Tuning an antibody Fv against a bacterial GIY-YIG domain-containing protein

The target is a bacterial GIY-YIG domain-containing protein: MSQWFIYMVRTAKGALYTGITTDVARRFSEHQAGAPKGARSLRGKGPLELVFSVETADRATASKLEWQIKQWPRRQKEALIRGDVILPVSSRDAGV

The starting antibody Fv is: VH: QVQLQESGPGLVKPSETLSLTCTVSGFSVSDYGWHWVRQAPGKGLEWLGVIDGGGLTGYNTPFTSRLTISVDTSKNQFSLKLSSVTAADTAVYYCARLYKSALDHWGQGTLVTVSS VL: EIVLTQSPDFQSVTPKEKVTITCRASQSVSLNLHWYQQKPDQSPKLLIKHASTLHSGIPSRFSGSGSGTDFTLTINSLEAEDAATYYCQQTNRYPLTFGQGTKLEIK

Co-folded model of the target and the binder:
């Protein structure tokens, strides 16, 4: 079973990008390298910083949390990065 | 200074709904994870659930069908409703703030007794 | 669910002695293990966060160590006001869980 992660990247100007992957180190390296594999929204916005990652139970949980976090205001994303909130990372805990 | 205060009825009849509110001062409820923990007389601490500033909730497994946690940002409060209570739900109920991955501030606690 | 098992359940101790309480997790919690003190009829109070970081305002006689699954709370010179029940707690994943508690009494 592949392990799924949710993660966040900060751009040089401080913008936050949320994504999911099976390999955070590889995906972050792709973002740093830019085209063709790096996300279009992150191209040219380096230096990039990986500021958050956590393993989730499965891809479905990661996708659901990604969709929810992308809708959060900036202050709530920063709270997650600081450890002031904890994501429910199993499908049973994702009663959000 | 951050202060948390639980409020609600101290006596609830079996099969009814236990309802508590935690009033927060010093910080916005939108900025942190907010937790409910209870302690039956003479027993240990039991985590019930959480709500955060993003609206995510999480409940401990035994309570998923009976527990609702909500937030009212205009009053800077969060609340607990536990339905279909029995004598086993008699406990001191605490609200607490998550800060840098630990529960750093706790309310004083309120005893709720479930009795006919 | 991550089960936290404390040892001992109860200890009667003499002032100024060193006290050690252990907490074992059923699976790794990394450094996301915290210690609380609860005196009779009071709310829990955070002592140690992230296994070893002393919370603000807590006396230096308290210390914590460990990572992964094995953790220790130490009181290096017990004082009378340290009589309380001590709990470990993990925040590595939901549901958050507490150890069963360790009650310390003064001889």
């Amino acid at each position: 079973m592949s392990q799924w992660f949710i993660y966040m990247v900060r751009t040089a100007k401080g913008a936050l990008y949320t994504g999911i992957t099976t390999d955070v180190a590889r995906r972050f390296s792709e973002h740093q390298a830019g085209a063709p594999k790096g996300a279009r929204s992150l191209r040219g916005k380096g230096p990039l910083e990986l500021v958050f990652s956590v393993e989730t139970a499965d891809r479905a949980t990661a996708s659901k949390l990604e969709w929810q976090i992308k809708q959060w205001p900036r202050r709530q994303k920063e709270a997650l990065i600081r450890g002031d909130v904890i994501l429910p990372v199993s499908s049973r805990d994702a009663g959000v | 200074q951050v202060q948390l205060q639980e409020s609600g009825p101290g006596l609830v009849k079996p099969s009814e709904t236990l309802s508590l509110t935690c009033t927060v001062s010093g910080f916005s409820v939108s900025d942190y994870g907010w937790h409910w923990v209870r302690q039956a007389p003479g027993k240990g601490l039991e985590w019930l659930g959480v709500i955060d500033g993003g609206g995510l909730t999480g409940y401990n497994t035994p309570f998923t069908s009976r527990l609702t946690i909500s937030v009212d940002t205009s009053k800077n409060q969060f609340s607990l409703k536990l339905s279909s209570v029995t004598a086993a739900d008699t406990a001191v109920y605490y609200c607490a703030r998550l800060y840098k991955s630990a529960l750093d501030h706790w309310g004083q606690g309120t005893l709720v007794t479930v009795s006919s | 669910e991550i089960v936290l098992t404390q040892s001992p359940d109860f200890q009667s101790v003499t002032p100024k002695e060193k006290v050690t309480i252990t907490c074992r997790a059923s699976q790794s919690v990394s450094l996301n293990l915290h210690w609380y003190q609860q005196k009779p009829d009071q709310s829990p109070k955070l002592l140690i966060k992230h296994a070893s970081t002393l919370h603000s305002g807590i006396p230096s006689r308290f210390s914590g160590s460990g990572s992964g699954t094995d953790f220790t709370l130490t009181i290096n010179s017990l004082e009378a006001e340290d009589a309380a029940t001590y709990y470990c707690q993990q925040t590595n994943r939901y549901p958050l869980t507490f150890g069963q508690g360790t009650k310390l009494e003064i001889k």

The site centres on the target's loop from G83 to V89, with helical residues R75 and Q76 nearby. Antibody residues carry H: for the heavy chain or L: for the light chain, target residues have no prefix, and numbering is sequential along each chain.

All structures here are computed, so every binding effect is a prediction rather than a measurement. Each step makes replacements in the best design so far, the incumbent.

Problem: Are G to S at position H:53 and G to D at H:54 expected to enhance or reduce affinity?

Solution: They are expected to reduce it sharply. In CDR-H2, H:G53 grazes Q76 and the H:G54 backbone hydrogen-bonds to it. The variant has no reliable pose, perhaps because this turn tolerates the added bulk or charge poorly.

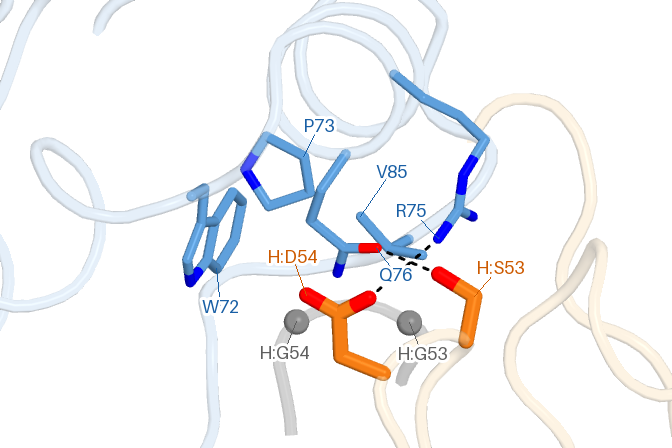
G to S at H:53 and G to D at H:54 near W72, R75 and Q76, with old side chains gray, new ones orange and target residues blue. Only one of the repeated predictions is pictured each time, with dashes for its possible hydrogen bonds; only those that persist from model to model count as bonds in the text.

Problem: Would Y to R at position H:32 and S to D at H:101 disrupt binding?

Solution: Yes, predicted binding weakens. H:Y32 in CDR-H1 rests against D84, while H:S101 in CDR-H3 shares a backbone hydrogen bond with G83. Arginine looks like a natural partner for acidic D84, but no dependable complex emerges to support that pairing.

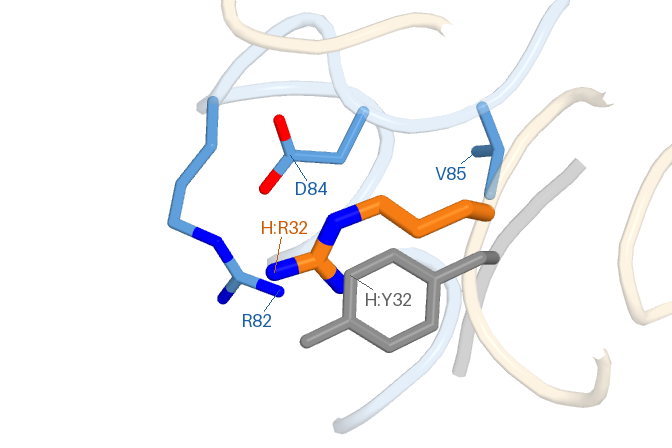
Y to R at H:32, with R82, D84 and V85.

Problem: Would ordering D to Y at position H:52, L to E at H:56 and K to Q at H:100 give me a better binder?

Solution: No, a worse one is predicted. H:D52 and H:L56 lie against V85 and P88, and the H:K100 backbone bonds to D84. The new pose is uncertain, though charged glutamate is plausibly a poor substitute for leucine against proline.

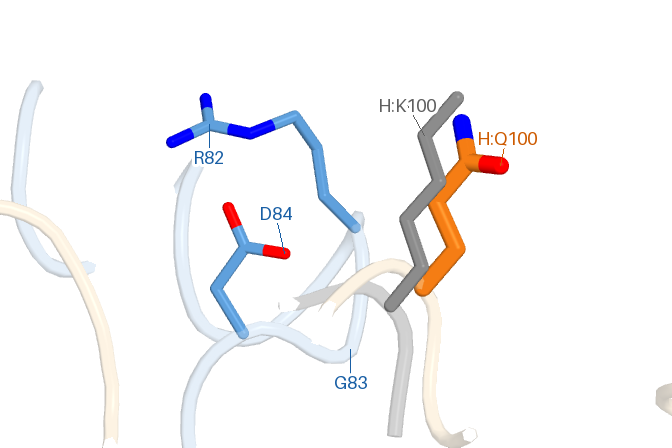
K to Q at H:100, with R82, G83 and D84.

Problem: How should G to K at position H:33 with L to I at H:98 rank against the incumbent?

Solution: Far below it in predicted binding, with no convincing pose. H:G33 bonds to D84 backbone to backbone, and H:L98 covers D84, V85 and I86. So close an approach may leave no room for lysine, although isoleucine's different branching could also matter.

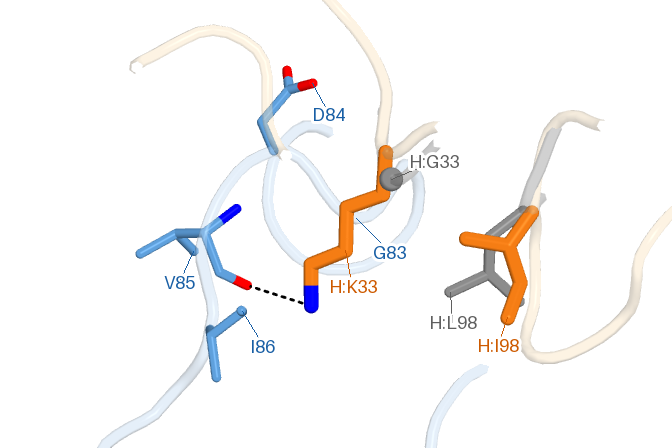
G to K at H:33 and L to I at H:98 near D84, V85 and I86, with the old binder overlaid on the new pose.

Problem: What happens to complex formation with G to S at position H:53, G to D at H:54 and L to E at H:56?

Solution: It is predicted to be strongly disfavoured. This repeats the first step's replacements beside Q76 and also removes the leucine on P88. Again the antibody cannot be placed reliably, so glutamate offers no rescue.

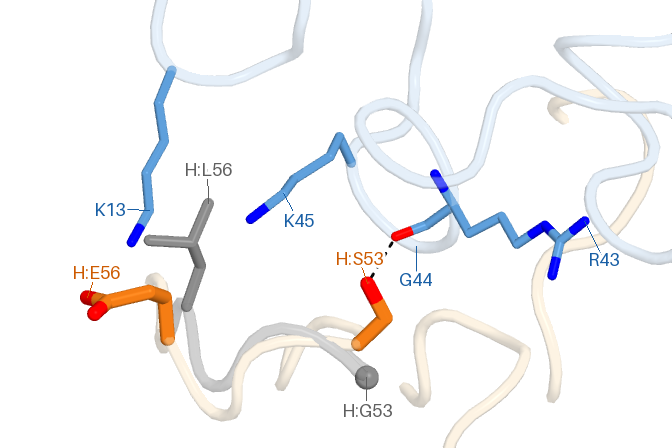
L to E at H:56 and G to S at H:53, with K13, R43 and K45 and the old binder overlaid on the new pose.

Problem: Are Y to M at position H:32, Y to V at L:94 and P to N at L:95 expected to enhance or reduce affinity?

Solution: They are expected to reduce it. Methionine keeps the D84 contact, but CDR-L3 gives up more. L:Y94 hydrogen-bonds to the I86 backbone and lies along I86, L87, P88 and D93, whereas valine reaches only P88. L:N95 also loses proline's faint touch on D93. The missing tyrosine seems the likeliest cause.

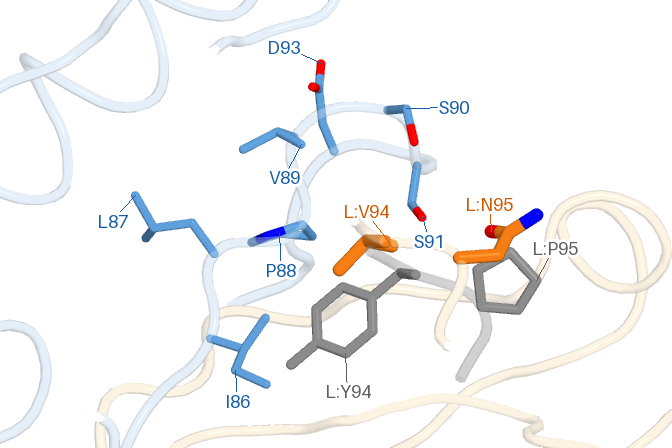
Y to V at L:94 and P to N at L:95, with I86, L87, P88 and D93.

Problem: Would G to Q at position H:54 and P to H at L:95 disrupt binding?

Solution: No, predicted binding improves, and this becomes the incumbent. H:Q54 trades glycine's backbone bond to Q76 for packing against W72 and Q76, while L:H95 finds no steady partner. H:V50 gains I86 as L:T91 loses it, and L:Y94 gains V89 but gives up L87 and its bond to I86. Glutamine's extra surface may help, but neither replacement is tested alone.

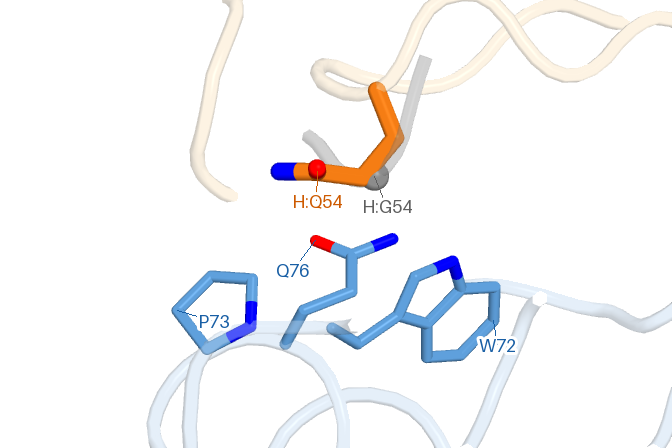
G to Q at H:54, with W72, P73 and Q76.

Problem: Would ordering D to E at position H:31 and G to N at H:58 give me a better binder?

Solution: No, a much worse one is predicted. H:E31 loses aspartate's light contact with R75 despite keeping its charge. H:N58 settles against D93, where glycine only skims P88 and S91. H:V50 loses I86, but the light chain gains contacts with I86 and L87, so the contacts do not explain so large a drop.

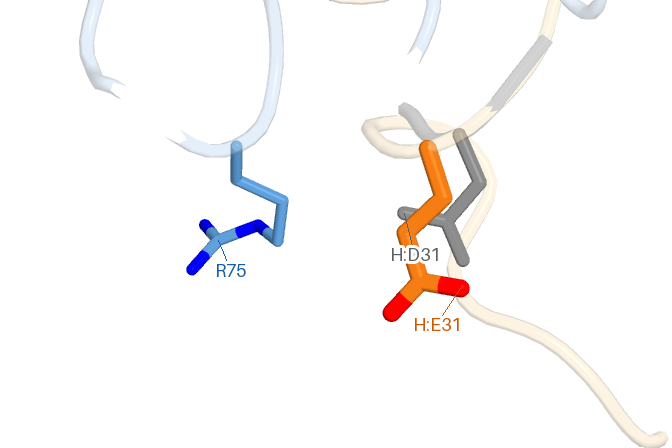
D to E at H:31, with R75.

Problem: How should D to Y at position H:52 with S to Q at H:101 rank against the incumbent?

Solution: Far below it in modelled binding. In the incumbent, H:D52 hydrogen-bonds to Q76 and touches V85, while H:S101 bonds to G83. This is the second variant with tyrosine at H:52 to lack a reliable pose, suggesting that the ring fits poorly there.

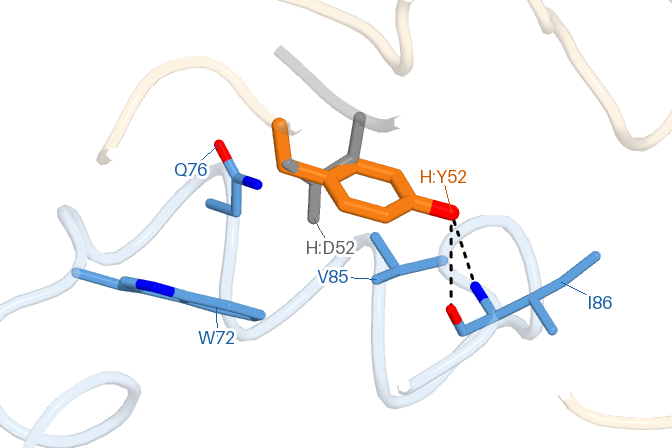
D to Y at H:52, with W72, Q76, V85 and I86.

Problem: What happens to complex formation with G to Q at position H:33 and R to S at L:93?

Solution: It is predicted to be heavily disfavoured, and the pose becomes uncertain. Glutamine may crowd the backbone bond from H:33 to D84, while serine cannot reproduce the salt bridge from L:R93 to E55. Either could be responsible.

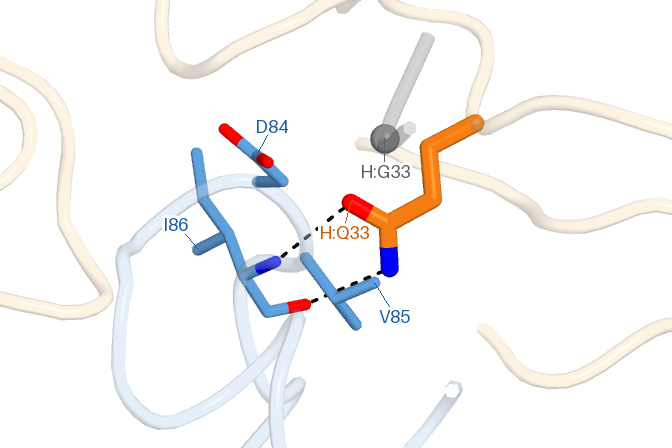
G to Q at H:33, with D84, V85 and I86.

Problem: Are T to A at position H:57 and S to E at H:101 expected to enhance or reduce affinity?

Solution: They are expected to enhance it, and both carry forward. H:E101 keeps the backbone bond to G83 and adds packing there. H:A57 stays peripheral, brushing D93 as well as P88. Elsewhere, L:Y94 gains packing and a hydrogen bond with D93, while H:L56 loses W72 and H:L98 loses I86. The closer fit at G83 and D93 may outweigh those losses.

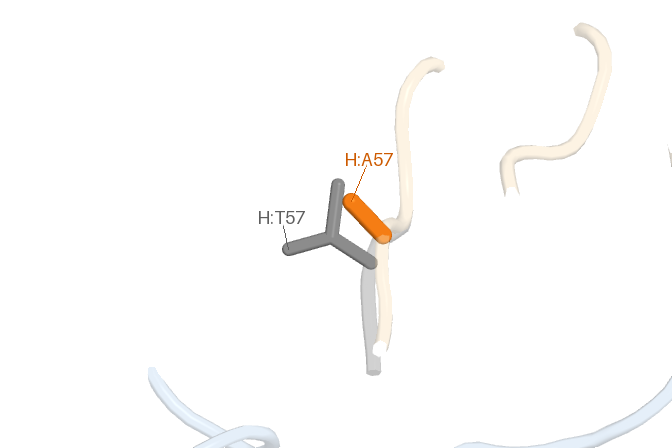
T to A at H:57, with no target residue near enough to draw.

Problem: Would S to T at position H:30, G to D at H:33 and L to Y at L:96 disrupt binding?

Solution: Yes, severe disruption is predicted, with no trustworthy pose. H:S30 only brushes Q76, but L:L96 sits against I86, where tyrosine may be too large. Aspartate at H:33 would also bring bulk and negative charge close to acidic D84.

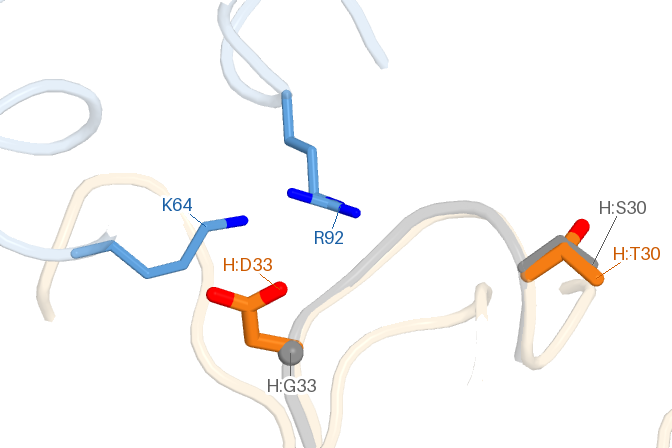
G to D at H:33 and S to T at H:30, with K64 and R92 and the old binder overlaid on the new pose.

Problem: Would ordering Q to S at position H:54, G to V at H:58 and K to Q at H:100 give me a better binder?

Solution: Yes, a better one is predicted, and all three enter the incumbent. H:S54 keeps Q76 but releases W72 and P73, H:V58 remains marginal, and H:Q100 preserves the backbone bonds to G83 and D84, which need no lysine. H:D31 now packs against R75, and H:L98 and L:T91 take over I86 from H:V50. Contacts from H:Y59 to D93 and L:Y94 to V89 disappear. The benefit may come from this resettling, since the new side chains add no contacts.

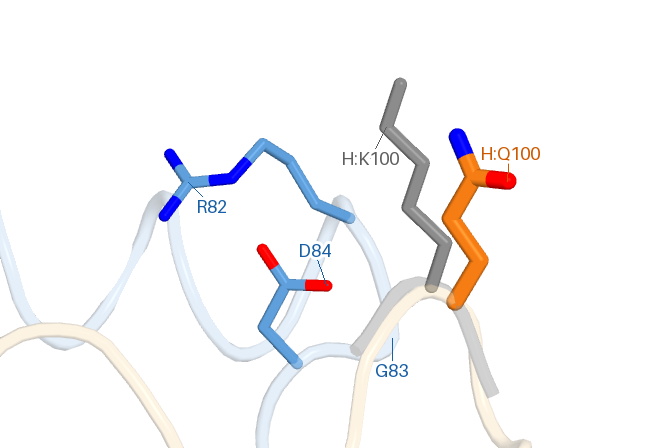
K to Q at H:100, with R82, G83 and D84.

Problem: How should Y to V at position H:32, L to T at H:98 and T to I at L:91 rank against the incumbent?

Solution: Far below it in predicted binding. All three original residues press on the stretch from D84 to I86, and the variant has no secure placement. Smaller side chains at H:32 and H:98 may leave that stretch poorly covered.

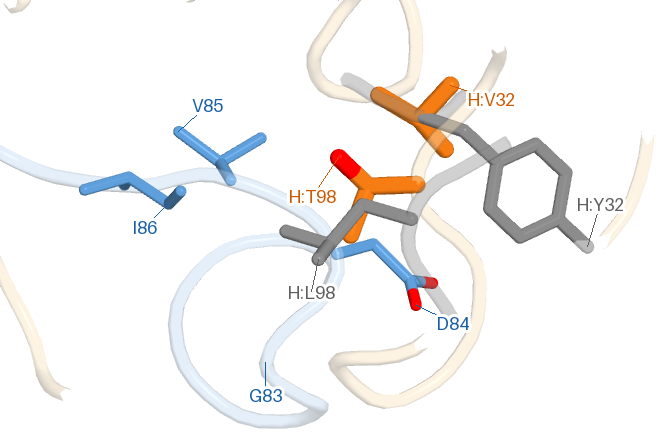
L to T at H:98 and Y to V at H:32, with D84, V85 and I86.

Problem: What happens to complex formation with G to S at position H:53 and Q to Y at H:100?

Solution: It is predicted to be strongly disfavoured. H:S53 gains a hydrogen bond to Q76, and H:V58 gains packing on P88. H:Y100 meets R82 and keeps the D84 bond, but the backbone bond to G83 goes, as does H:D31's packing on R75. Those losses, or the loss of glycine's flexibility, may count for more than the new contacts.

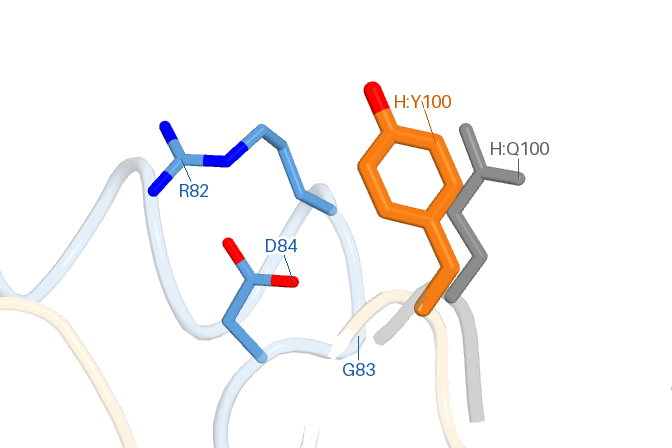
Q to Y at H:100, with R82, G83 and D84.

Problem: Are L to G at position H:98 and Y to D at H:99 expected to enhance or reduce affinity?

Solution: They are expected to reduce it greatly, and no reliable complex emerges. Glycine removes the side chain spanning D84, V85 and I86, probably leaving a gap. H:Y99 only skims G83 and D84, but aspartate there could repel D84.

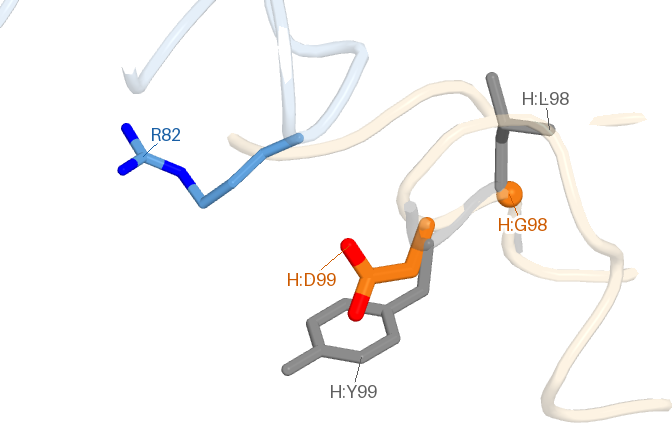
L to G at H:98 and Y to D at H:99, with R82 and the old binder overlaid on the new pose.

Problem: Would G to Y at both positions H:33 and H:53 disrupt binding?

Solution: Yes, predicted binding falls steeply. Two large rings replace the glycines next to D84 and Q76. Crowding is a reasonable inference, though the pose is too uncertain to show it.

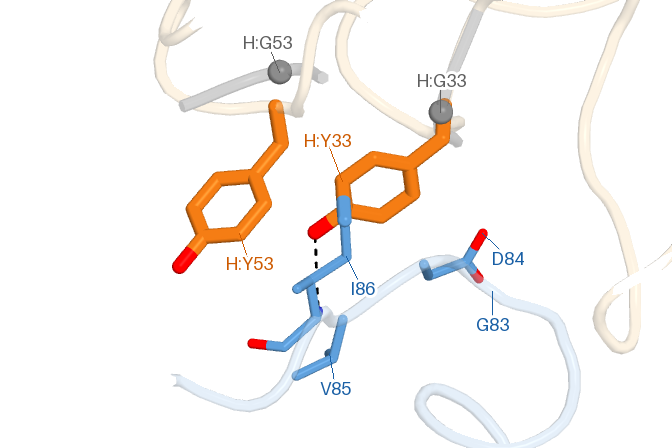
G to Y at H:33 and H:53 near D84, V85 and I86, with the old binder overlaid on the new pose.

The best design comes from step 13, and its predicted binding is far better than the starting antibody's. It carries H:S54, H:A57, H:V58, H:Q100, H:E101 and L:H95. Its interface is modelled with confidence and includes a hydrogen bond from L:H95 to D93.

Its sequence is: VH: QVQLQESGPGLVKPSETLSLTCTVSGFSVSDYGWHWVRQAPGKGLEWLGVIDGSGLAVYNTPFTSRLTISVDTSKNQFSLKLSSVTAADTAVYYCARLYQEALDHWGQGTLVTVSS VL: EIVLTQSPDFQSVTPKEKVTITCRASQSVSLNLHWYQQKPDQSPKLLIKHASTLHSGIPSRFSGSGSGTDFTLTINSLEAEDAATYYCQQTNRYHLTFGQGTKLEIK

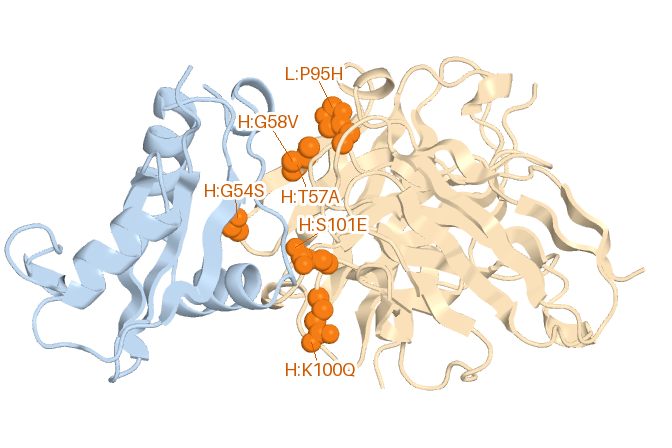
The final complex, with the target pale blue, the antibody pale orange and side chains that differ from the start as orange spheres.

What does this target want? The predictions favour backbone hydrogen bonds to G83 and D84, made by glycine at H:33, glutamine at H:100 and glutamate at H:101. They favour packing along the rest of the loop, with tyrosine at H:32 on D84, leucine at H:98 across D84 to I86, threonine at L:91 on I86, leucine at H:56 on P88 and tyrosine at L:94 along I86 to P88. At the helix, they favour short polar side chains: aspartate at H:31 for a salt bridge to R75, and aspartate at H:52 and serine at H:54 against Q76.

The predictions argue against replacing the glycines at H:33 and H:53, putting a ring at H:52 or an acid at H:54 or H:56, and shrinking or reshaping H:L98 or L:Y94. Because every step combines replacements, these are inferences, best supported at H:33 and H:98, where several different substitutes all accompany large predicted losses.